Scientist: The target is bacterial L-rhamnose mutarotase: METIALRMNLHPGQAAEYKRRHDEIWPELAYVLKQAGVSDYSIFLDEETHHLFAVLKRSENHGMDDIPENEVVRRWWDFMADIMETNADNSPVEIPLTKVFHLP

The starting antibody Fv, numbered sequentially along each chain, is: VH: QVQLVQSGAEVKKPGASVKVSCKASGYTSTRLFIHWVRQAPGQGLEWMGRINFKDGSTKYAPRLQDRVTMTRDTSTSTVYMELSSLRSEDTAVYYCARDVHTKTYSEYYWGQGTTVTVSS VL: DVVMTQSPLSLPVTLGQPASISCKSSQSLGDEEIAKFLNWFQQRPGQSPRRLIYEASKRASGVPDRFSGSGSGTDFTLKISRVEAEDVGVYYCMQQLLSKMTFGQGTRLEIK

Colleague: Every structure and binding outcome here comes from a predictive model, not from measurement.

Scientist: How does the first trial fare, with heavy Arg50 to His in CDR-H2?

Colleague: It ranks far worse than the start. Arginine forms a salt bridge with target Asp66, and histidine yields no reliable bound structure. Shorter and mostly uncharged, it probably cannot maintain that pairing.

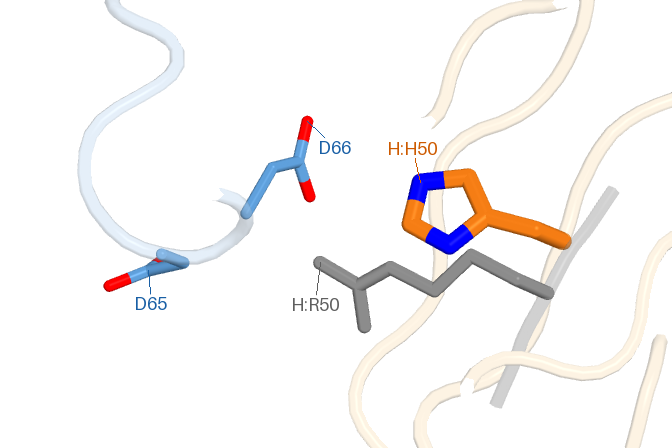
Heavy Arg50 to His beside target Asp65 and Asp66, with the old side chain gray, the new one orange and target residues blue. In every panel, a dashed line is a polar contact in that particular model; only those that persist from model to model count as bonds in the text.

Scientist: What about light Ser99 to Asn, in CDR-L3?

Colleague: That is far inferior by the score. Serine sits against target Asp66 and hydrogen bonds to it, whereas the mutant cannot be placed with confidence. Asparagine is also polar, so its extra bulk may be the problem.

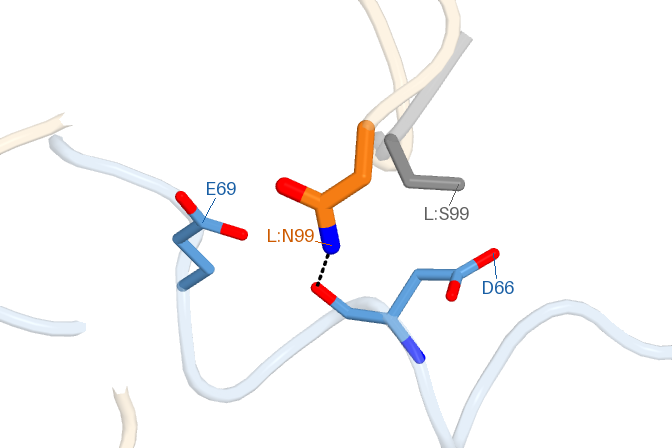
Light Ser99 to Asn, with target Asp66 and Glu69.

Scientist: Suppose light Ser99 to Ala comes with light Leu29 to Glu in CDR-L1 and heavy His101 to Phe in CDR-H3?

Colleague: The ranking is about level, so the start remains the best design so far. Alanine still touches target Asp66 without the hydrogen bond, phenylalanine keeps histidine's contact with target Glu71, and light Glu29 trades packing against target Tyr31 for a backbone hydrogen bond. Smallness may matter more than hydrogen bonding at light 99, though the mutations could offset one another.

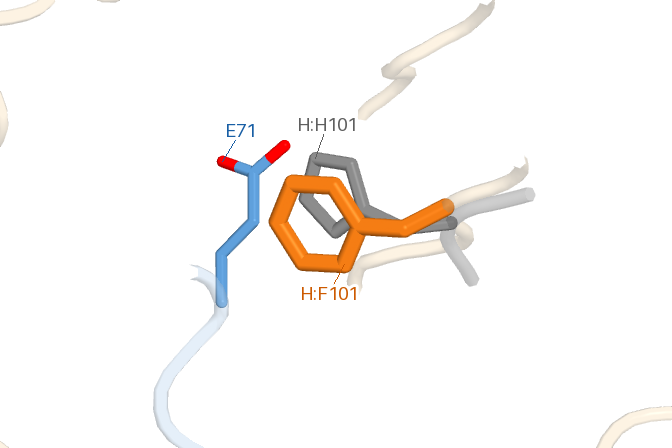
Heavy His101 to Phe, with target Glu71.

Scientist: And heavy Asn52 to Ile, in CDR-H2?

Colleague: It ranks better and becomes the best design so far. Asparagine has no lasting target contact, while isoleucine rests against target Asp65. Heavy Phe33 also gains target Pro68, and heavy His35 touches and hydrogen bonds to target Glu69. The branched nonpolar side chain may help seat its neighbours on this helix.

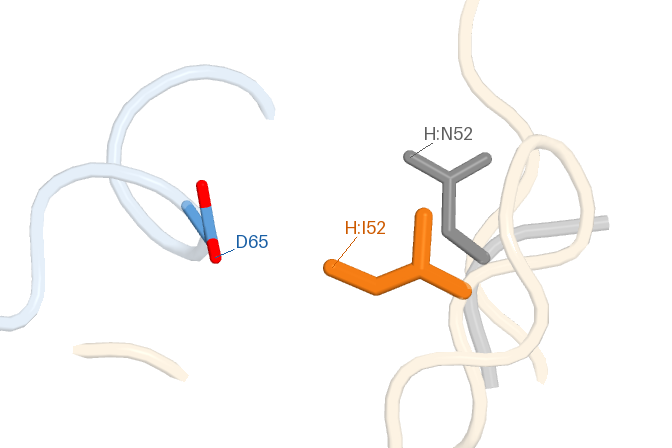
Heavy Asn52 to Ile, with target Asp65.

Scientist: With that carried forward, what does heavy Phe33 to Met do in CDR-H1?

Colleague: By the score it is far inferior, and it is dropped. The ring lies across target Asp66, Pro68 and Glu69, and methionine gives no dependable complex. In this particular background, a flexible chain seemingly cannot replace that broad surface.

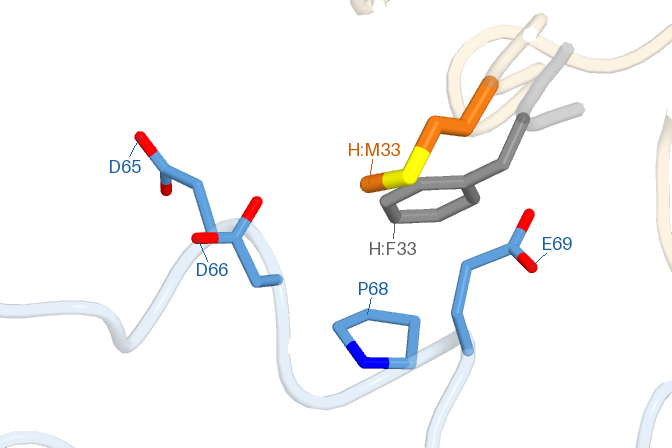
Heavy Phe33 to Met, with target Asp65, Asp66, Pro68 and Glu69.

Scientist: How about heavy Ser106 to Lys, in CDR-H3?

Colleague: The rank hardly moves, so serine stays. It only grazes target Glu71, and lysine finds no steady partner despite the opposite charge nearby.

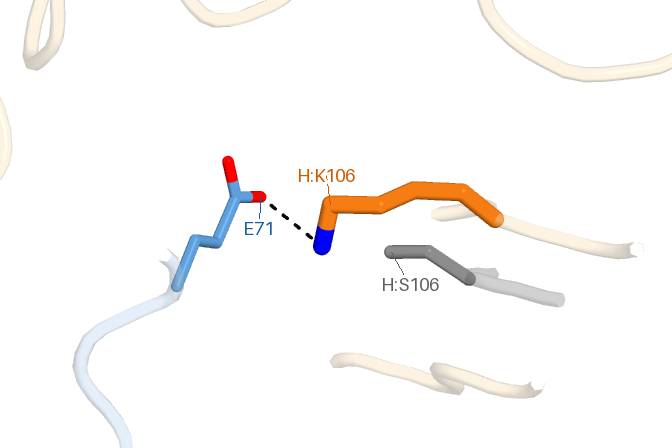
Heavy Ser106 to Lys, with target Glu71.

Scientist: What comes of light Ile34 to Met, in CDR-L1?

Colleague: It is comparable by the score and is not kept. Isoleucine's contact with target Tyr31 disappears, but so does a close approach between the negative light Glu33 and target Glu28. Those changes might cancel.

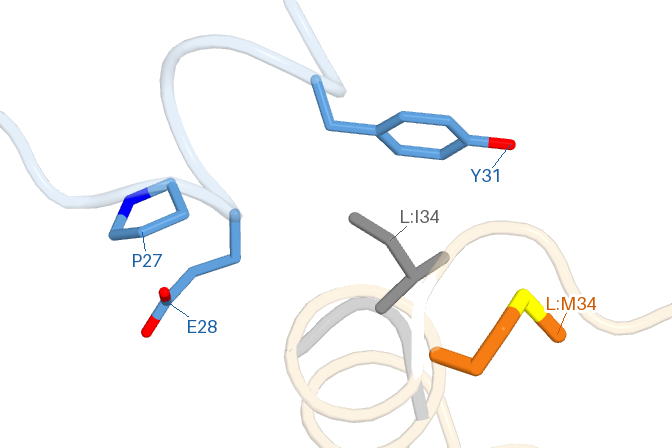
Light Ile34 to Met, with target Pro27, Glu28 and Tyr31.

Scientist: And light Leu97 to Met, in CDR-L3?

Colleague: This trial roughly ties with the best design so far, and leucine remains. Leucine leans on target Gln35, while methionine meets target Tyr31, one helical turn away. Either nonpolar side chain appears adequate.

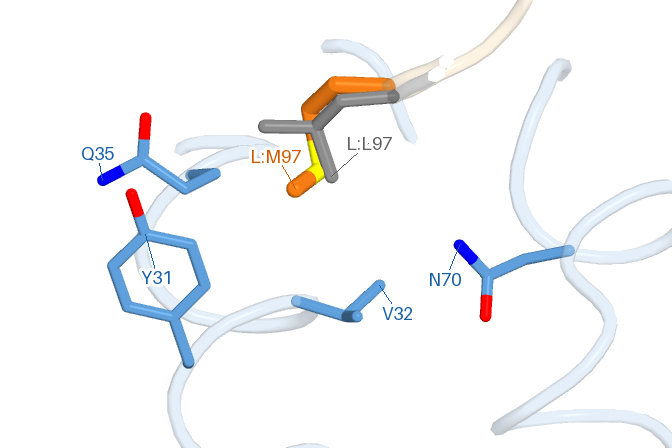
Light Leu97 to Met, with target Tyr31, Val32, Gln35 and Asn70.

Scientist: Where does heavy Tyr108 to Ser, in CDR-H3, land?

Colleague: It ranks far worse and is discarded. Tyrosine only brushes target Glu69, yet serine leaves no trustworthy docking arrangement. That faint contact doesn't explain the loss; perhaps the ring supports the loop's shape.

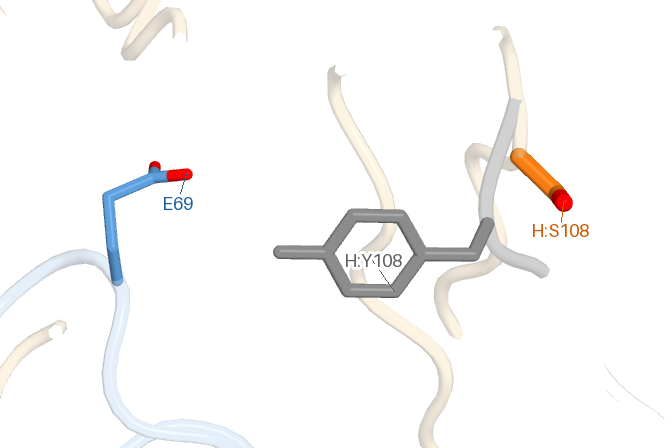
Heavy Tyr108 to Ser, with target Glu69.

Scientist: What happens with light Gly30 to Ala, in CDR-L1?

Colleague: There is little change by the score, so glycine stays. Neither residue holds a target contact, although light Phe37 now reaches target Asn70. The loop seems to have room for a methyl group.

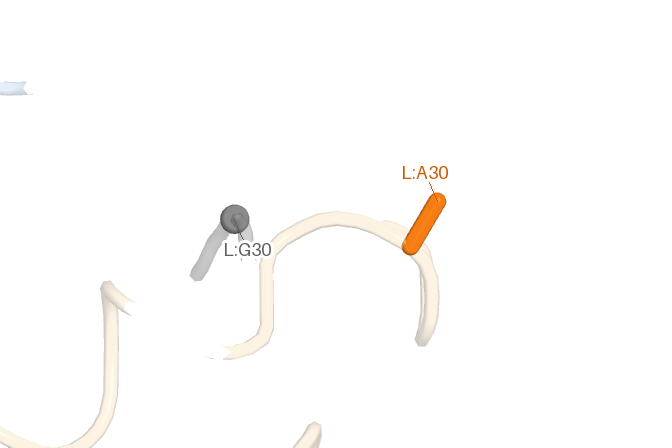
Light Gly30 to Ala, with the old binder overlaid on the new pose and no target residue near enough to draw.

Scientist: What if light Leu29 to Glu returns alongside two CDR-L2 mutations, light Ala56 to Leu and light Lys58 to Tyr?

Colleague: The combination is superior by the score, and all three carry forward. Lysine puts a positive charge near target Arg75, whereas tyrosine packs against it, plausibly replacing repulsion with a useful contact. Light 29 loses a faint touch on target Tyr31, and light 56 has no steady contact either way.

Elsewhere, heavy Phe33, light Asp31 and light Phe37 gain target Asp65, Tyr31 and Asn70, respectively. Light Glu55 no longer lies close to the like-charged target Glu71, while light Ser99 loses hydrogen bonds to target Asp66 and Glu69. No single mutation can take the credit.

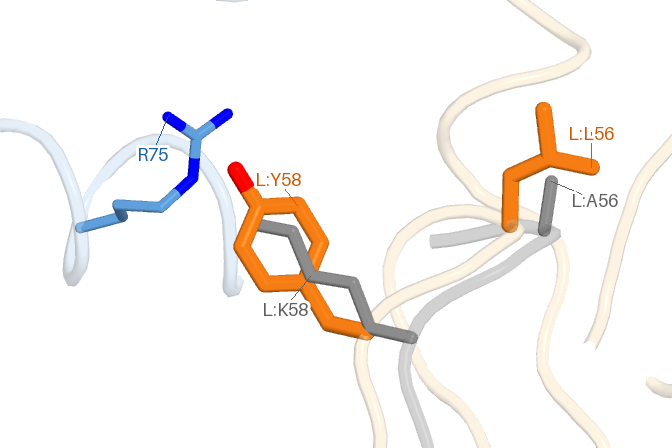
Light Lys58 to Tyr and light Ala56 to Leu, with target Arg75.

Scientist: How do heavy Ser29 to Phe in CDR-H1, light Glu33 to Ala in CDR-L1 and light Leu98 to Phe in CDR-L3 fare together?

Colleague: They rank far worse, and none is kept. Heavy 29 loses a marginal contact with target Asp89. Light Ala33 retains target Tyr31 but gives up Pro27 and Glu28, along with the like-charge encounter there. Light Phe98 exchanges target Ile67 for Val32, and light Glu55 again approaches target Glu71. Lost packing or an awkwardly large ring could be responsible, but this trial cannot separate them.

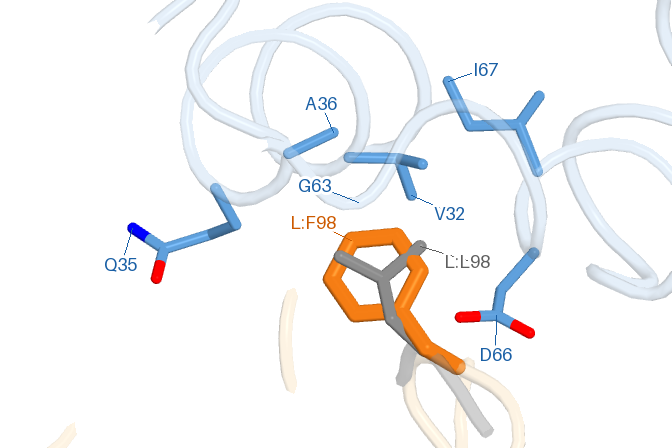
Light Leu98 to Phe, with target Val32, Gln35, Ala36, Gly63, Asp66 and Ile67.

Scientist: And heavy Asp99 to Leu, in CDR-H3?

Colleague: That ranks better, giving a new best design so far. Aspartate forms a salt bridge with target Arg74 but sits near the negative target Glu69 and Glu71. Leucine packs against both glutamates, so relief from repulsion probably outweighs the lost bridge. Light Ser99 also regains both hydrogen bonds and light Leu97 meets target Val32, though some other packing on target Asp65 and Glu71 goes.

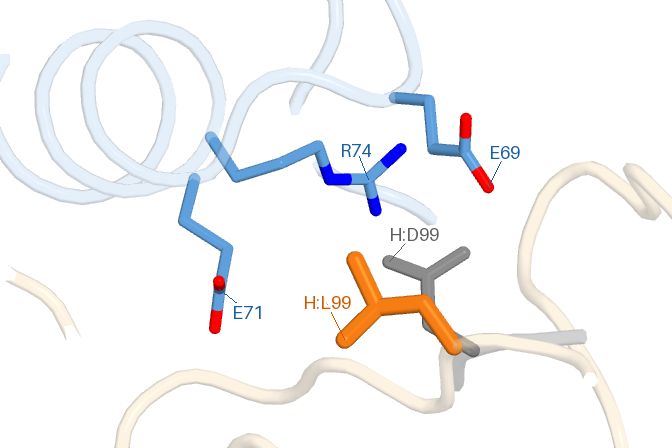
Heavy Asp99 to Leu, with target Glu69, Glu71 and Arg74.

Scientist: From there, what does heavy Phe33 to Lys do?

Colleague: It is inferior by the score, so phenylalanine stays. Lysine gains a salt bridge with target Asp66 and still touches Glu69, but loses Pro68. Heavy His35 and Tyr108 both lose hydrogen bonds to target Glu69, and heavy Asp55 nears the like-charged target Asp65. The new charge pair apparently cannot repay that disruption.

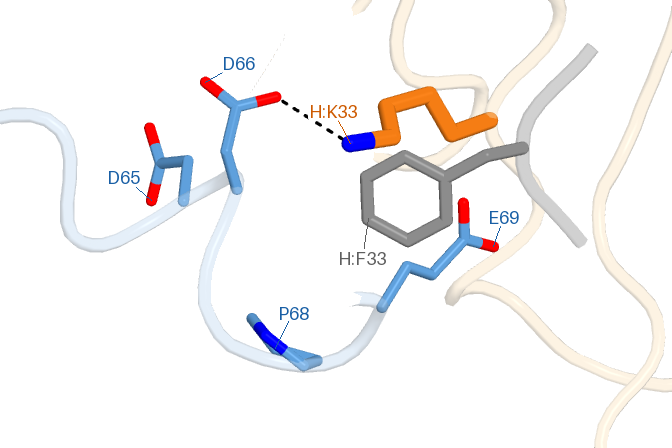
Heavy Phe33 to Lys, with target Asp65, Asp66, Pro68 and Glu69.

Scientist: What about heavy Phe33 to Met again, with heavy Arg31 to Leu in the same loop and light Tyr58 to Phe?

Colleague: Together they rank about the same and are not adopted. Heavy 31 loses its contacts with target Pro68, Asp89 and Ser91, and methionine keeps target Glu69 but not Pro68. Light Phe58 still lies against target Arg75, suggesting that contact needs no hydroxyl. The contacts don't explain why methionine is tolerated now; the accompanying mutations or those already carried forward could matter.

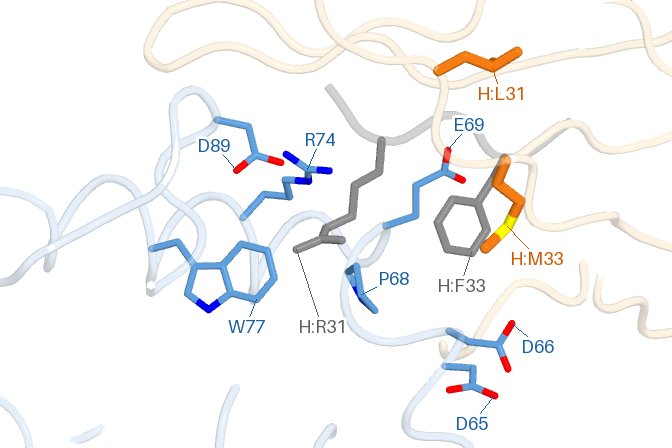
Heavy Phe33 to Met and heavy Arg31 to Leu, with target residues including Asp66, Pro68, Glu69 and Asp89.

Scientist: Which design is best overall?

Colleague: It combines heavy Asn52 to Ile and Asp99 to Leu with light Leu29 to Glu, Ala56 to Leu and Lys58 to Tyr. It ranks far better than the start and has a confidently predicted interface. Its sequence is: VH: QVQLVQSGAEVKKPGASVKVSCKASGYTSTRLFIHWVRQAPGQGLEWMGRIIFKDGSTKYAPRLQDRVTMTRDTSTSTVYMELSSLRSEDTAVYYCARLVHTKTYSEYYWGQGTTVTVSS VL: DVVMTQSPLSLPVTLGQPASISCKSSQSEGDEEIAKFLNWFQQRPGQSPRRLIYELSYRASGVPDRFSGSGSGTDFTLKISRVEAEDVGVYYCMQQLLSKMTFGQGTRLEIK

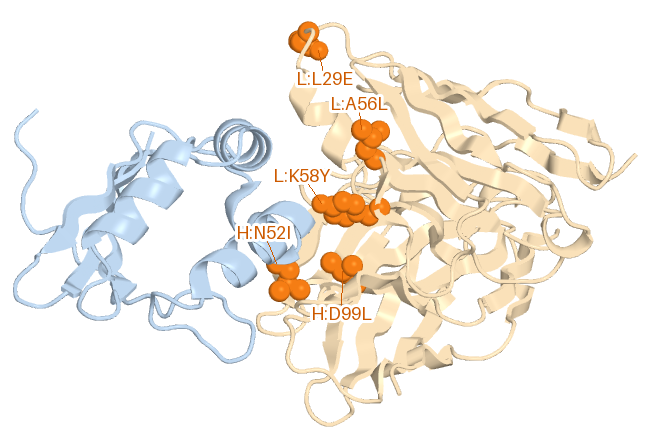
The final complex, with the target pale blue, the binder pale orange and side chains that differ from the start as orange spheres.

Scientist: So what does this target want from a binder?

Colleague: Along the target's acidic stretch from Asp65 to Glu71, the predictions favor arginine at heavy 50 to pair with target Asp66, and nonpolar side chains at heavy 52 and 99. Around target Glu69 they favor hydrogen bonds from heavy His35 and Tyr108, with phenylalanine the most dependable choice at heavy 33. Light 99 seems best kept small.

Light Phe37, Leu97 and Leu98 cover the target helix from Glu28 to Ala36. An aromatic residue at light 58 appears to suit target Arg75, though that evidence comes only from combined mutations.

The predictions argue against a negative charge at heavy 99, lysine at heavy 33, asparagine at light 99, and shrinking heavy Arg50 or Tyr108. They favor judging each salt bridge by the neighbouring charges and the packing it displaces.